The target is an FCP1 homology domain-containing protein from Eubacteriales, possibly a single domain of it. The binder, an antibody Fv, meets it at a site formed by two helical stretches and nearby loops.

Target sequence: MLEPKEVNLSPMPKTWILDLDGTIVVHDGPYILGHDKFLPGAKEFLDGISEDDMIIFLTARGEWEKEHTLRFLKENHVRYDHIIFGAGQGERVLINDNKPDGLVTAVAVNTTRDKFCQTKFQTDYNLGTRFD

Starting Fv: VH: EVQLVQSGAEVKKPGSSVKVSCKASGGIFRFFGISWVRQAPGQGLEWMGVIILDSGTINYAQKFQGRVTITADESTSTAYMELSSLRSEDTAVYYCARYGPLSSPDLSEMYWGQGTLVTVSS VL: NFMLTQPHSVSESPGKTVTISCTRSSGSISDDVVQWYQQRPGSAPTTVIYDNSKRASGVPDRFSGSIDSSSNSASLTISGLKTEDEADYYCQSYDDSLKILVFGGGTKLTVL

This is the structural model for those sequences.
Amino acid sequence: MLEPKEVNLSPMPKTWILDLDGTIVVHDGPYILGHDKFLPGAKEFLDGISEDDMIIFLTARGEWEKEHTLRFLKENHVRYDHIIFGAGQGERVLINDNKPDGLVTAVAVNTTRDKFCQTKFQTDYNLGTRFD
Amino acid sequence: EVQLVQSGAEVKKPGSSVKVSCKASGGIFRFFGISWVRQAPGQGLEWMGVIILDSGTINYAQKFQGRVTITADESTSTAYMELSSLRSEDTAVYYCARYGPLSSPDLSEMYWGQGTLVTVSS
Amino acid sequence: NFMLTQPHSVSESPGKTVTISCTRSSGSISDDVVQWYQQRPGSAPTTVIYDNSKRASGVPDRFSGSIDSSSNSASLTISGLKTEDEADYYCQSYDDSLKILVFGGGTKLTVL
């Protein structure tokens, strides 16, 4: 899967499922730098996510990184609803049914390690519900 | 406590290779990033590369690409730096270094091994 | 792709204060944290300042670190100089574009 230039989303509240290392922060930052560092654009993207949307971090970081990771997110005022530690090193597979009206609900973007997502997410008011 | 203990001094001939070891303690080795830094006589510090066992990350400084190999053995908690095709300008003290444990508020504090003198002479 | 430039040497009398600068050549000094290391003759470096301004374990409070974005530099300040402070001092940061650690050229502190 390639990183698309644009993704059209409905106006309905979304669930963002985000990796940490190499996606939001520099991969292995705590071990290389002695701390975490946001990739350029990542913090701004997080800050721009609607308060109506849910944010879930899904990370391969384990118990050894947990306290440091939570402190970093708190000190930088990162909003999220859930964080899941201990994800495997392999694929993250999303399986979801489409809406009866045809809305595609399983969206995935693969980025280059340590280059924050360049995809523009745009609202298309013709997708899903038309009340927004 | 974090401790890094390196192998002893070596004298090498031009064109040969050297392999320096760095035994780490004070934590779980798999979760360490071990960096290698050298210092020629009277000169400053020069970063060579890093290995992180858990992620499989190995990065080398461009200057050493193709001549340096950094490896690790989890069973002995030991990192290795091998430099090939040695020249007289490779004479230096070679250090291993790492950051503190992730559970420590002093995570960013770097800890250094005692250094290994490698002398390259005819 | 950036360099960290330090003065080659500084000197000052016991009891006085010195400041050692560390200027970043391109990009912002604030893009990554700055570490400071002390190296006495014949010894391995030891950390004195990490995370821009935090003192390492056992380092006296007369050592302090700071960042000045307007001059694109970091500074190590040592007050109440003692003869035992005579050493080489290195700043260090991270080059995100090359994924490497960058050291400054080092500053020899002489306490006269």

Binder residues are marked HC (heavy chain) or LC (light chain), and unmarked residues belong to the target. Numbering runs sequentially along each chain and follows no antibody scheme. All structures and outcomes here come from computation, with nothing measured. Each round tests substitutions on the template, the best design so far.

## Round 1: HC 99 and LC 96

HC Tyr99 in CDR-H3 lies against target residues Tyr31 through Gly34 and hydrogen-bonds to the Ile32 and Leu33 backbone. LC Asp96 in CDR-L3 grazes Val26 and Lys37. Is the variant with HC Tyr99 to Phe and LC Asp96 to Glu worth pursuing?

Result: No, it is predicted to bind worse. No reliable binding geometry emerges. Losing the hydroxyl is a plausible cause, though neither substitution is isolated.

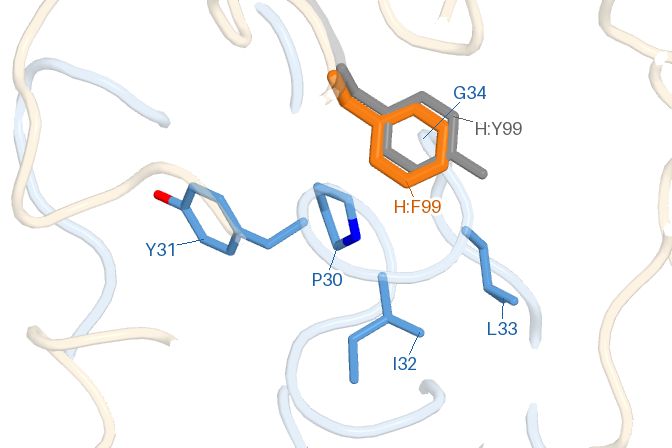
HC Tyr99 to Phe, with the old side chain gray, the new one orange and target residues Pro30 through Gly34 blue. In every panel, a dashed line is a polar contact in that particular model; the description keeps to bonds found in a majority of the models.

## Round 2: HC 52 and LC 33

HC Ile52 in CDR-H2 touches Asp28, Tyr31 and Ile32, while LC Val33 in CDR-L1 meets His35. Does pairing HC Ile52 to Val with LC Val33 to Tyr sacrifice binding strength?

Result: No, predicted strength improves, and both enter the template. HC Val52 keeps Tyr31 and Ile32, and LC Tyr33 keeps His35. HC Val50 now reaches Ile32, while LC Tyr94 touches His35 and bonds to the Leu33 backbone. Either substitution may produce this closer fit.

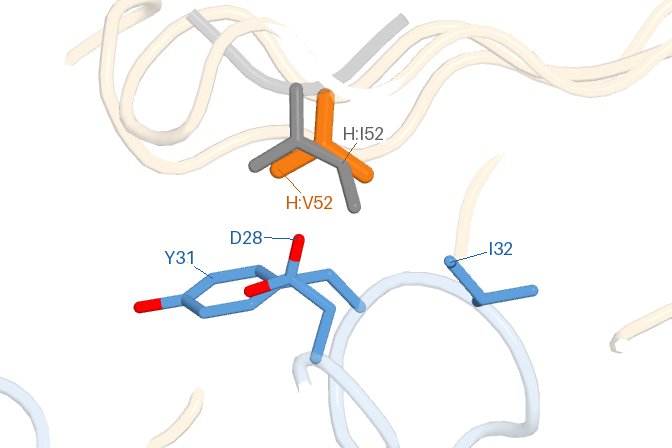
HC Ile52 to Val beside target Asp28, Tyr31 and Ile32.

## Round 3: HC 31

HC Phe31 in CDR-H1 rests on Trp64. How would binding shift with HC Phe31 to Lys?

Result: It is predicted to stay about level, so the template stands. Lysine keeps the Trp64 contact and forms a salt bridge with Glu65, which may only offset losing the aromatic ring.

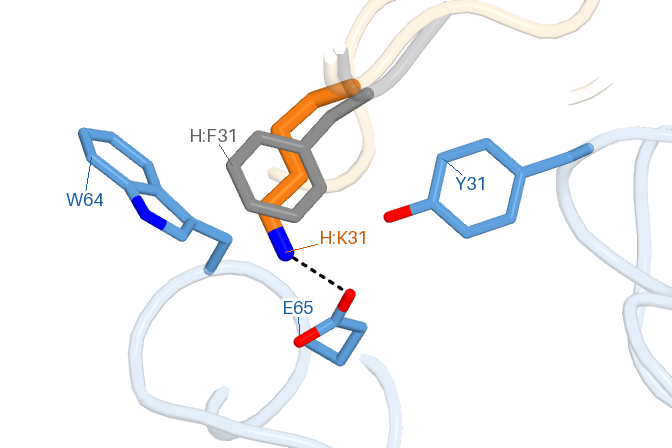
HC Phe31 to Lys near target Tyr31, Trp64 and Glu65.

## Round 4: HC 28 and HC 33

In CDR-H1, HC Ile28 touches Trp64 and HC Gly33 skims Tyr31. How do HC Ile28 to Val and HC Gly33 to Gln change affinity?

Result: Modelled affinity is about unchanged, and neither is kept. Valine still meets Trp64, while glutamine lies against Tyr31 and bonds to its backbone. HC Val50 loses Ile32, perhaps cancelling that gain.

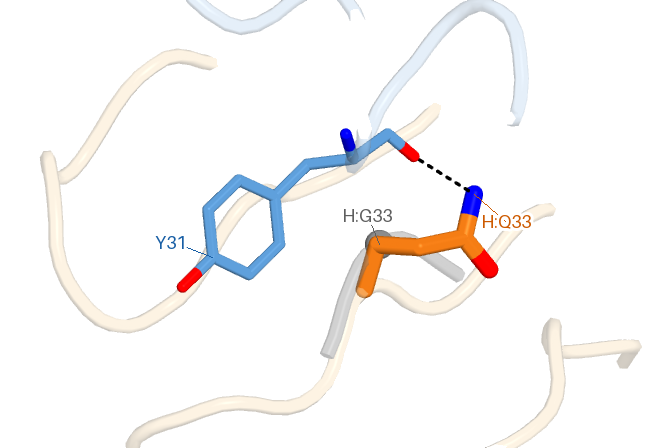
HC Gly33 to Gln beside target Tyr31.

## Round 5: HC 107

HC Leu107 in CDR-H3 contacts Pro30, Gly34 and His68. Is HC Leu107 to Tyr worth pursuing?

Result: Yes, it is predicted to bind better and joins the template. Tyrosine retains those contacts and adds hydrogen bonds to the Gly34 and His35 backbone, while HC Val52 reaches Asp28. A residue that both packs and bonds probably suits this exposed backbone.

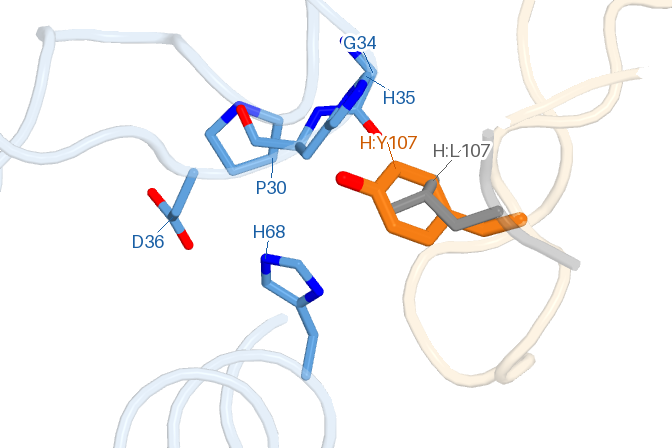
HC Leu107 to Tyr among target Pro30, Gly34, His35 and His68.

## Round 6: HC 33

HC Gly33 in CDR-H1 makes only glancing contact with Tyr31. Does HC Gly33 to Leu sacrifice binding strength?

Result: Yes, predicted strength falls sharply. Leucine presses against Tyr31 and Ile32. Despite new contacts elsewhere, HC Val50 and HC Tyr99 lose their packing against Ile32, and HC Val52 loses Asp28. Since glutamine is tolerated in round 4, leucine's branched, nonpolar shape seems a likelier problem than size alone.

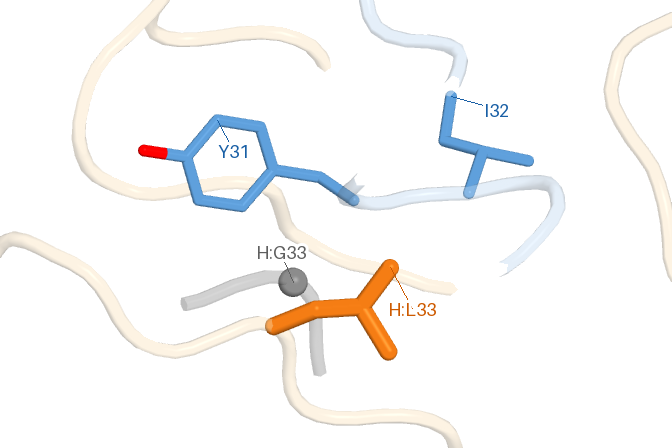
HC Gly33 to Leu beside target Tyr31 and Ile32.

## Round 7: HC 50

HC Val50 in CDR-H2 sits against Ile32. How would binding shift with HC Val50 to Tyr?

Result: It is expected to weaken. Tyrosine still touches Ile32, so the contacts do not explain the drop. The larger ring may fit less comfortably.

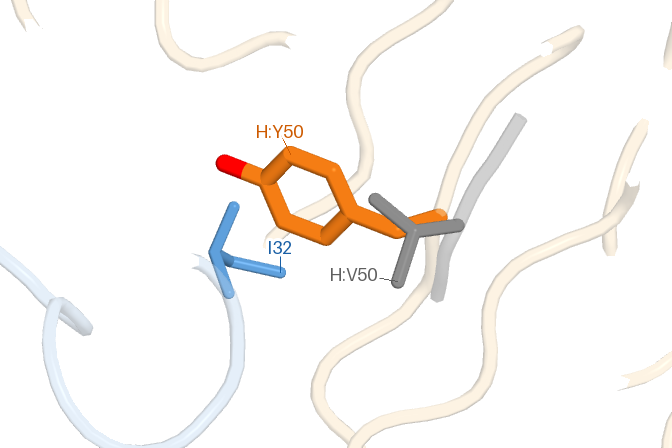
HC Val50 to Tyr next to target Ile32.

## Round 8: HC 32 and HC 102

HC Phe32 in CDR-H1 grazes Tyr31, and HC Leu102 in CDR-H3 covers Pro30 and Tyr31. How do HC Phe32 to Tyr and HC Leu102 to Gln change affinity?

Result: Predicted affinity stays about the same, and neither is adopted. The tyrosine only brushes Tyr31 and Trp64. HC Gln102 trades leucine's packing for a hydrogen bond from its backbone to Arg71, while HC Phe31 and HC Pro101 gain contacts with Trp64. These changes may balance out.

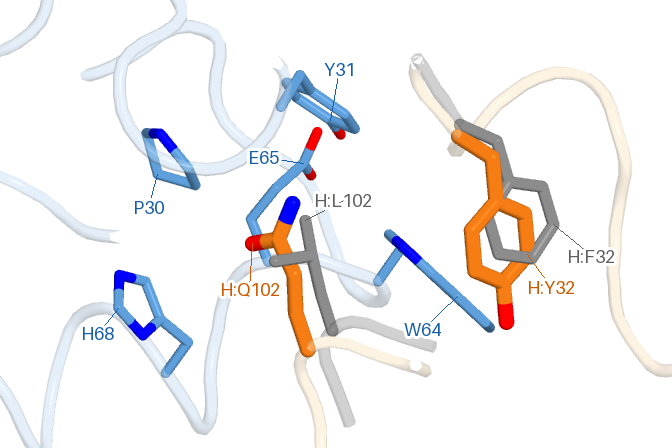
HC Leu102 to Gln and HC Phe32 to Tyr near target Pro30, Tyr31 and Trp64.

## Round 9: HC 102

The template retains HC Leu102 against Pro30 and Tyr31. Is HC Leu102 to Pro worth pursuing?

Result: No, modelled binding is worse. Proline keeps only Tyr31, and HC Tyr99 loses both its packing and its hydrogen bond with Ile32. Proline's rigidity may reshape CDR-H3, at a cost that new contacts with Trp64 and His68 do not repay.

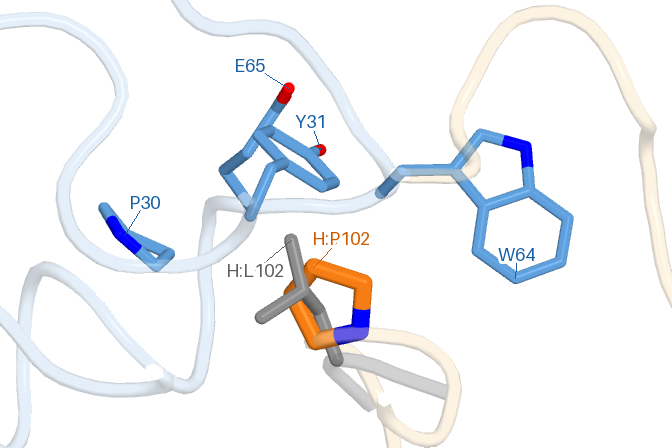
HC Leu102 to Pro near target Pro30, Tyr31 and Trp64.

## Round 10: HC 52 and HC 105

HC Val52 in CDR-H2 contacts Asp28, Tyr31 and Ile32, while HC Pro105 in CDR-H3 just reaches Arg71. Does combining HC Val52 to Lys with HC Pro105 to Tyr sacrifice binding strength?

Result: Yes, the predicted loss is large. Lysine forms a salt bridge with Asp28 but leaves Ile32, and the tyrosine finds no lasting partner. The binder shifts, and HC Tyr99 loses its bond to the Ile32 backbone. Either substitution could be disturbing the fit.

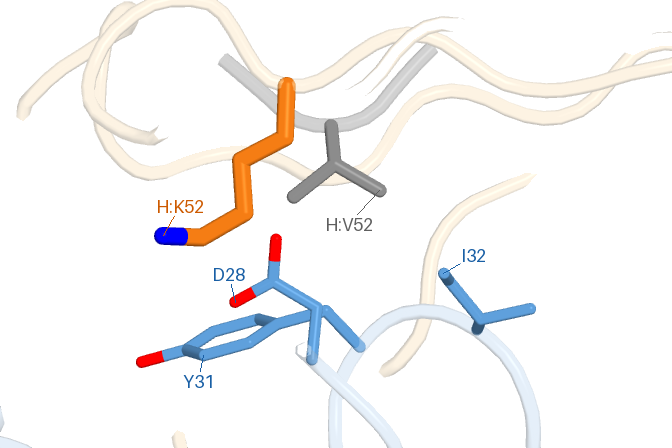
HC Val52 to Lys beside target Asp28, Tyr31 and Ile32.

## Round 11: HC 108

HC Ser108 in CDR-H3 lies against Gly34. How would binding shift with HC Ser108 to Thr?

Result: It is predicted to weaken. Threonine still meets Gly34, but HC Tyr99 loses its hold on Ile32 and HC Val52 loses Asp28. The extra methyl group may nudge a closely fitted loop out of place.

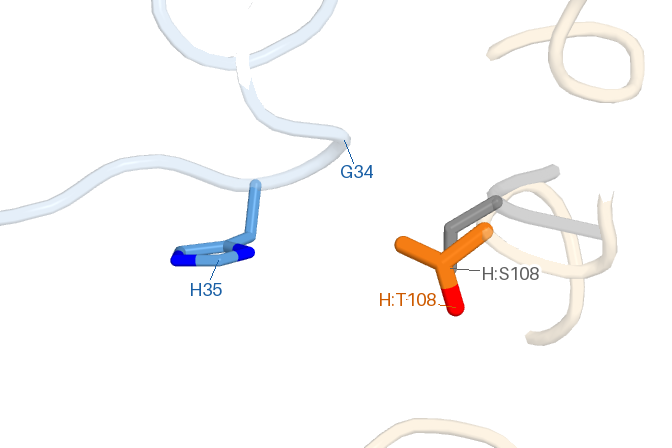
HC Ser108 to Thr next to target Gly34 and His35.

## Round 12: HC 99 and LC 51

HC Tyr99 in CDR-H3 contacts Tyr31, Ile32 and Gly34 and bonds to the Ile32 backbone. LC Asp51 in CDR-L2 skims His35. How do HC Tyr99 to Ser and LC Asp51 to Ser change affinity?

Result: They lower computed affinity greatly. HC Ser99 scarcely reaches Tyr31, LC Ser51 has no stable contact, and HC Tyr107 loses its bond to His35. Removing the central ring is the likelier cause, although it is not tested alone.

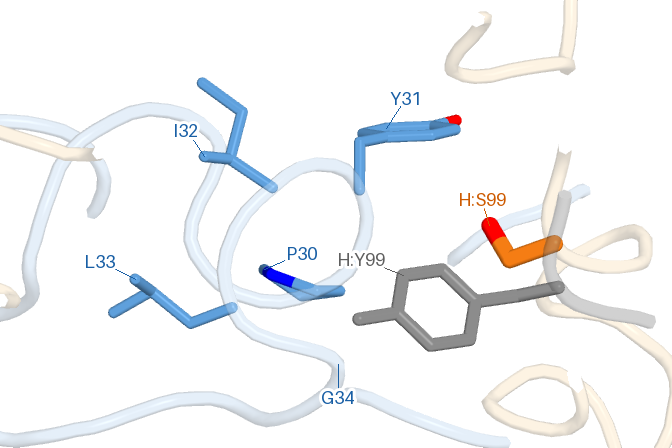
HC Tyr99 to Ser facing target residues Pro30 through Gly34.

## Round 13: HC 57 and HC 107

HC Thr57 in CDR-H2 hydrogen-bonds to Asp28. HC Tyr107 in CDR-H3 touches Pro30, Gly34 and His68 and bonds to the Gly34 and His35 backbone. Is the variant with HC Thr57 to Lys and HC Tyr107 to Asn worth pursuing?

Result: No, it is predicted to bind far worse. The binder cannot be placed with confidence, so its new contacts are unknown. The pair may remove two anchors at once.

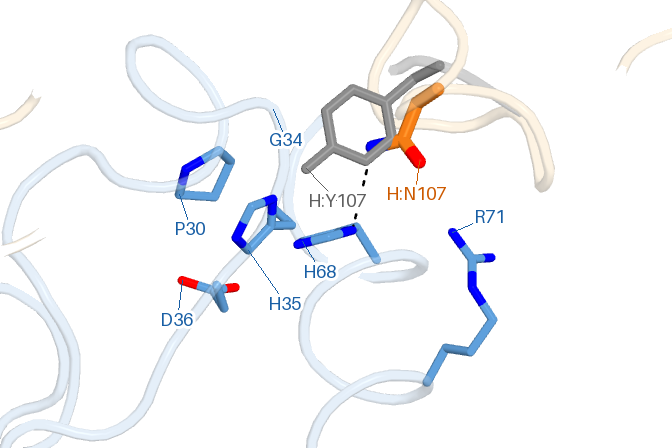
HC Tyr107 to Asn with target Pro30, Gly34, His35 and His68.

## Round 14: LC 94

LC Tyr94 in CDR-L3 rests on Leu33 and bonds to its backbone. Does LC Tyr94 to Trp sacrifice binding strength?

Result: No, predicted strength is roughly preserved, and the template stands. Tryptophan covers Ile32 and Leu33, and HC Tyr99 picks up a bond to the Leu33 backbone. LC Lys99 loses contacts with Val26, His27 and Ile32, possibly offsetting the wider packing.

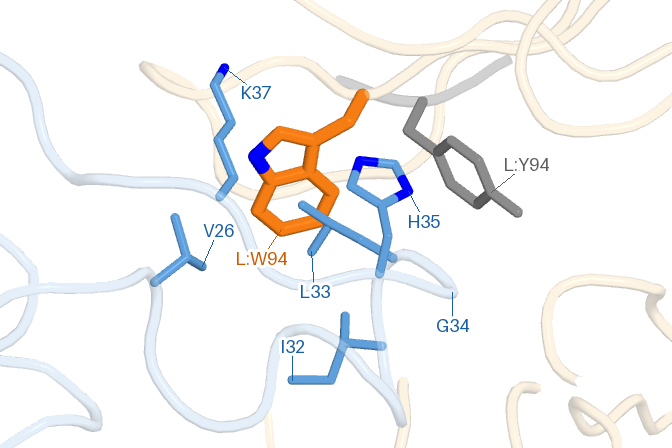
LC Tyr94 to Trp near target Val26, Ile32, Leu33 and His35.

## Round 15: LC 31 and LC 33

In CDR-L1, the backbone of LC Asp31 bonds to Lys37, and LC Tyr33 leans on His35. How would binding shift with LC Asp31 to Trp and LC Tyr33 to Ser?

Result: It is expected to weaken. The backbone bond survives, but serine hardly reaches His35. Lost packing there is a reasonable explanation, though the tryptophan may also contribute.

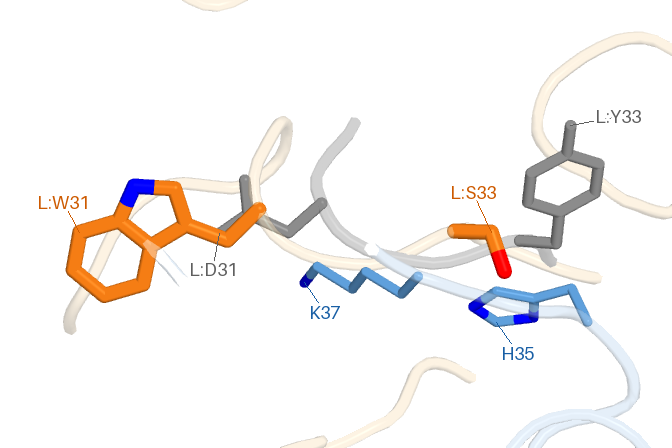
LC Asp31 to Trp and LC Tyr33 to Ser beside target His35 and Lys37.

## Round 16: HC 31

HC Phe31 in CDR-H1 still sits against Trp64. How does HC Phe31 to His change affinity?

Result: It raises predicted affinity and enters the template. Histidine keeps a ring against Trp64. HC Asp54 now also touches Trp64 and no longer lies close to Glu65. Relief of that charge repulsion may outweigh the packing lost by HC Ile28 at Trp64 and HC Tyr99 at Ile32.

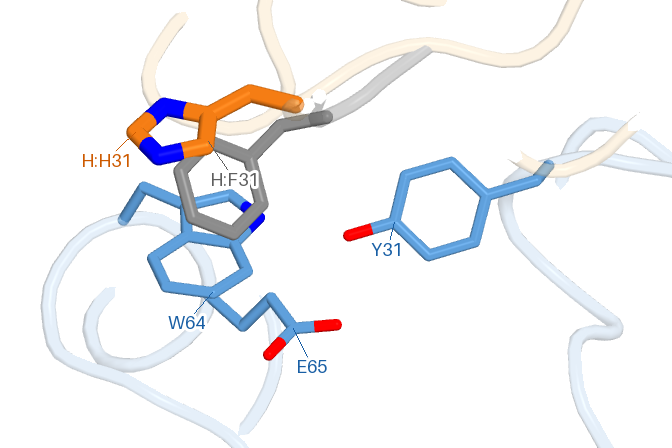
HC Phe31 to His near target Tyr31, Trp64 and Glu65.

## Round 17: HC 52 and HC 57

In CDR-H2, HC Val52 touches Asp28, Tyr31 and Ile32, and HC Thr57 bonds to Asp28. Is the variant with HC Val52 to Ser and HC Thr57 to Ser worth pursuing?

Result: No, predicted binding is worse. Both serines bond to Asp28, but valine's packing disappears, HC Tyr99 loses its Ile32 bond, and HC Asp54 again approaches Glu65. An extra polar contact apparently cannot cover these losses.

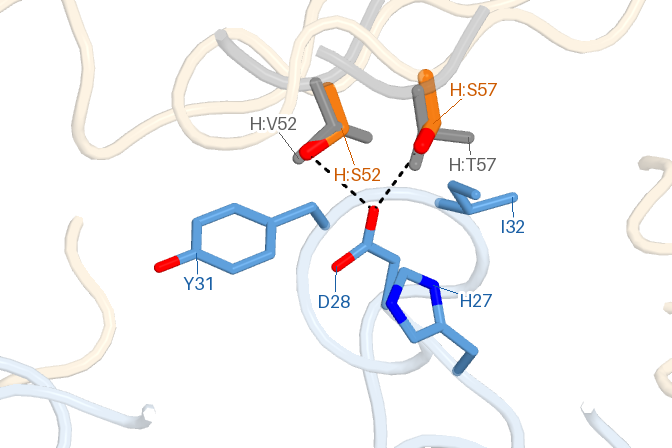
HC Val52 to Ser and HC Thr57 to Ser beside target Asp28, Tyr31 and Ile32.

## What the predictions favor

The best design is the round 16 template, carrying HC Phe31 to His, HC Ile52 to Val, HC Leu107 to Tyr and LC Val33 to Tyr. It is predicted to bind far better than the start, with a confidently modelled interface.

Final Fv: VH: EVQLVQSGAEVKKPGSSVKVSCKASGGIFRHFGISWVRQAPGQGLEWMGVIVLDSGTINYAQKFQGRVTITADESTSTAYMELSSLRSEDTAVYYCARYGPLSSPDYSEMYWGQGTLVTVSS VL: NFMLTQPHSVSESPGKTVTISCTRSSGSISDDYVQWYQQRPGSAPTTVIYDNSKRASGVPDRFSGSIDSSSNSASLTISGLKTEDEADYYCQSYDDSLKILVFGGGTKLTVL

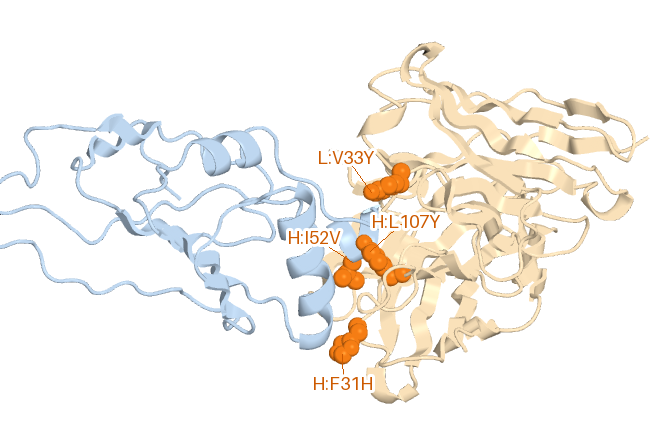
The final complex, with the target pale blue, the binder pale orange and side chains that differ from the start as orange spheres.

The predictions favor tyrosines at HC 99 and HC 107, which pack along the target's Pro30 to His35 stretch and bond to its backbone. Beside Ile32 they favor compact nonpolar side chains at HC 50 and HC 52, with hydroxyls at HC 55 and HC 57 meeting Asp28. Histidine is the best residue tried at HC 31, facing Trp64. On the light chain, aromatic rings at LC 33 and LC 94 cover His35 and Leu33, LC Asp32 and LC Asp96 pair with Lys37, and LC Lys99 pairs with Asp114. Only the gains at HC 31 and HC 107 trace to single substitutions.

The predictions disfavor leucine at HC 33, tyrosine at HC 50, proline at HC 102 and threonine at HC 108. Paired substitutions also argue, less directly, against shrinking the interface tyrosines or making HC 52 polar or charged. Overall, they favor adding polar contacts where the close fit around Tyr31 and Ile32 can be preserved.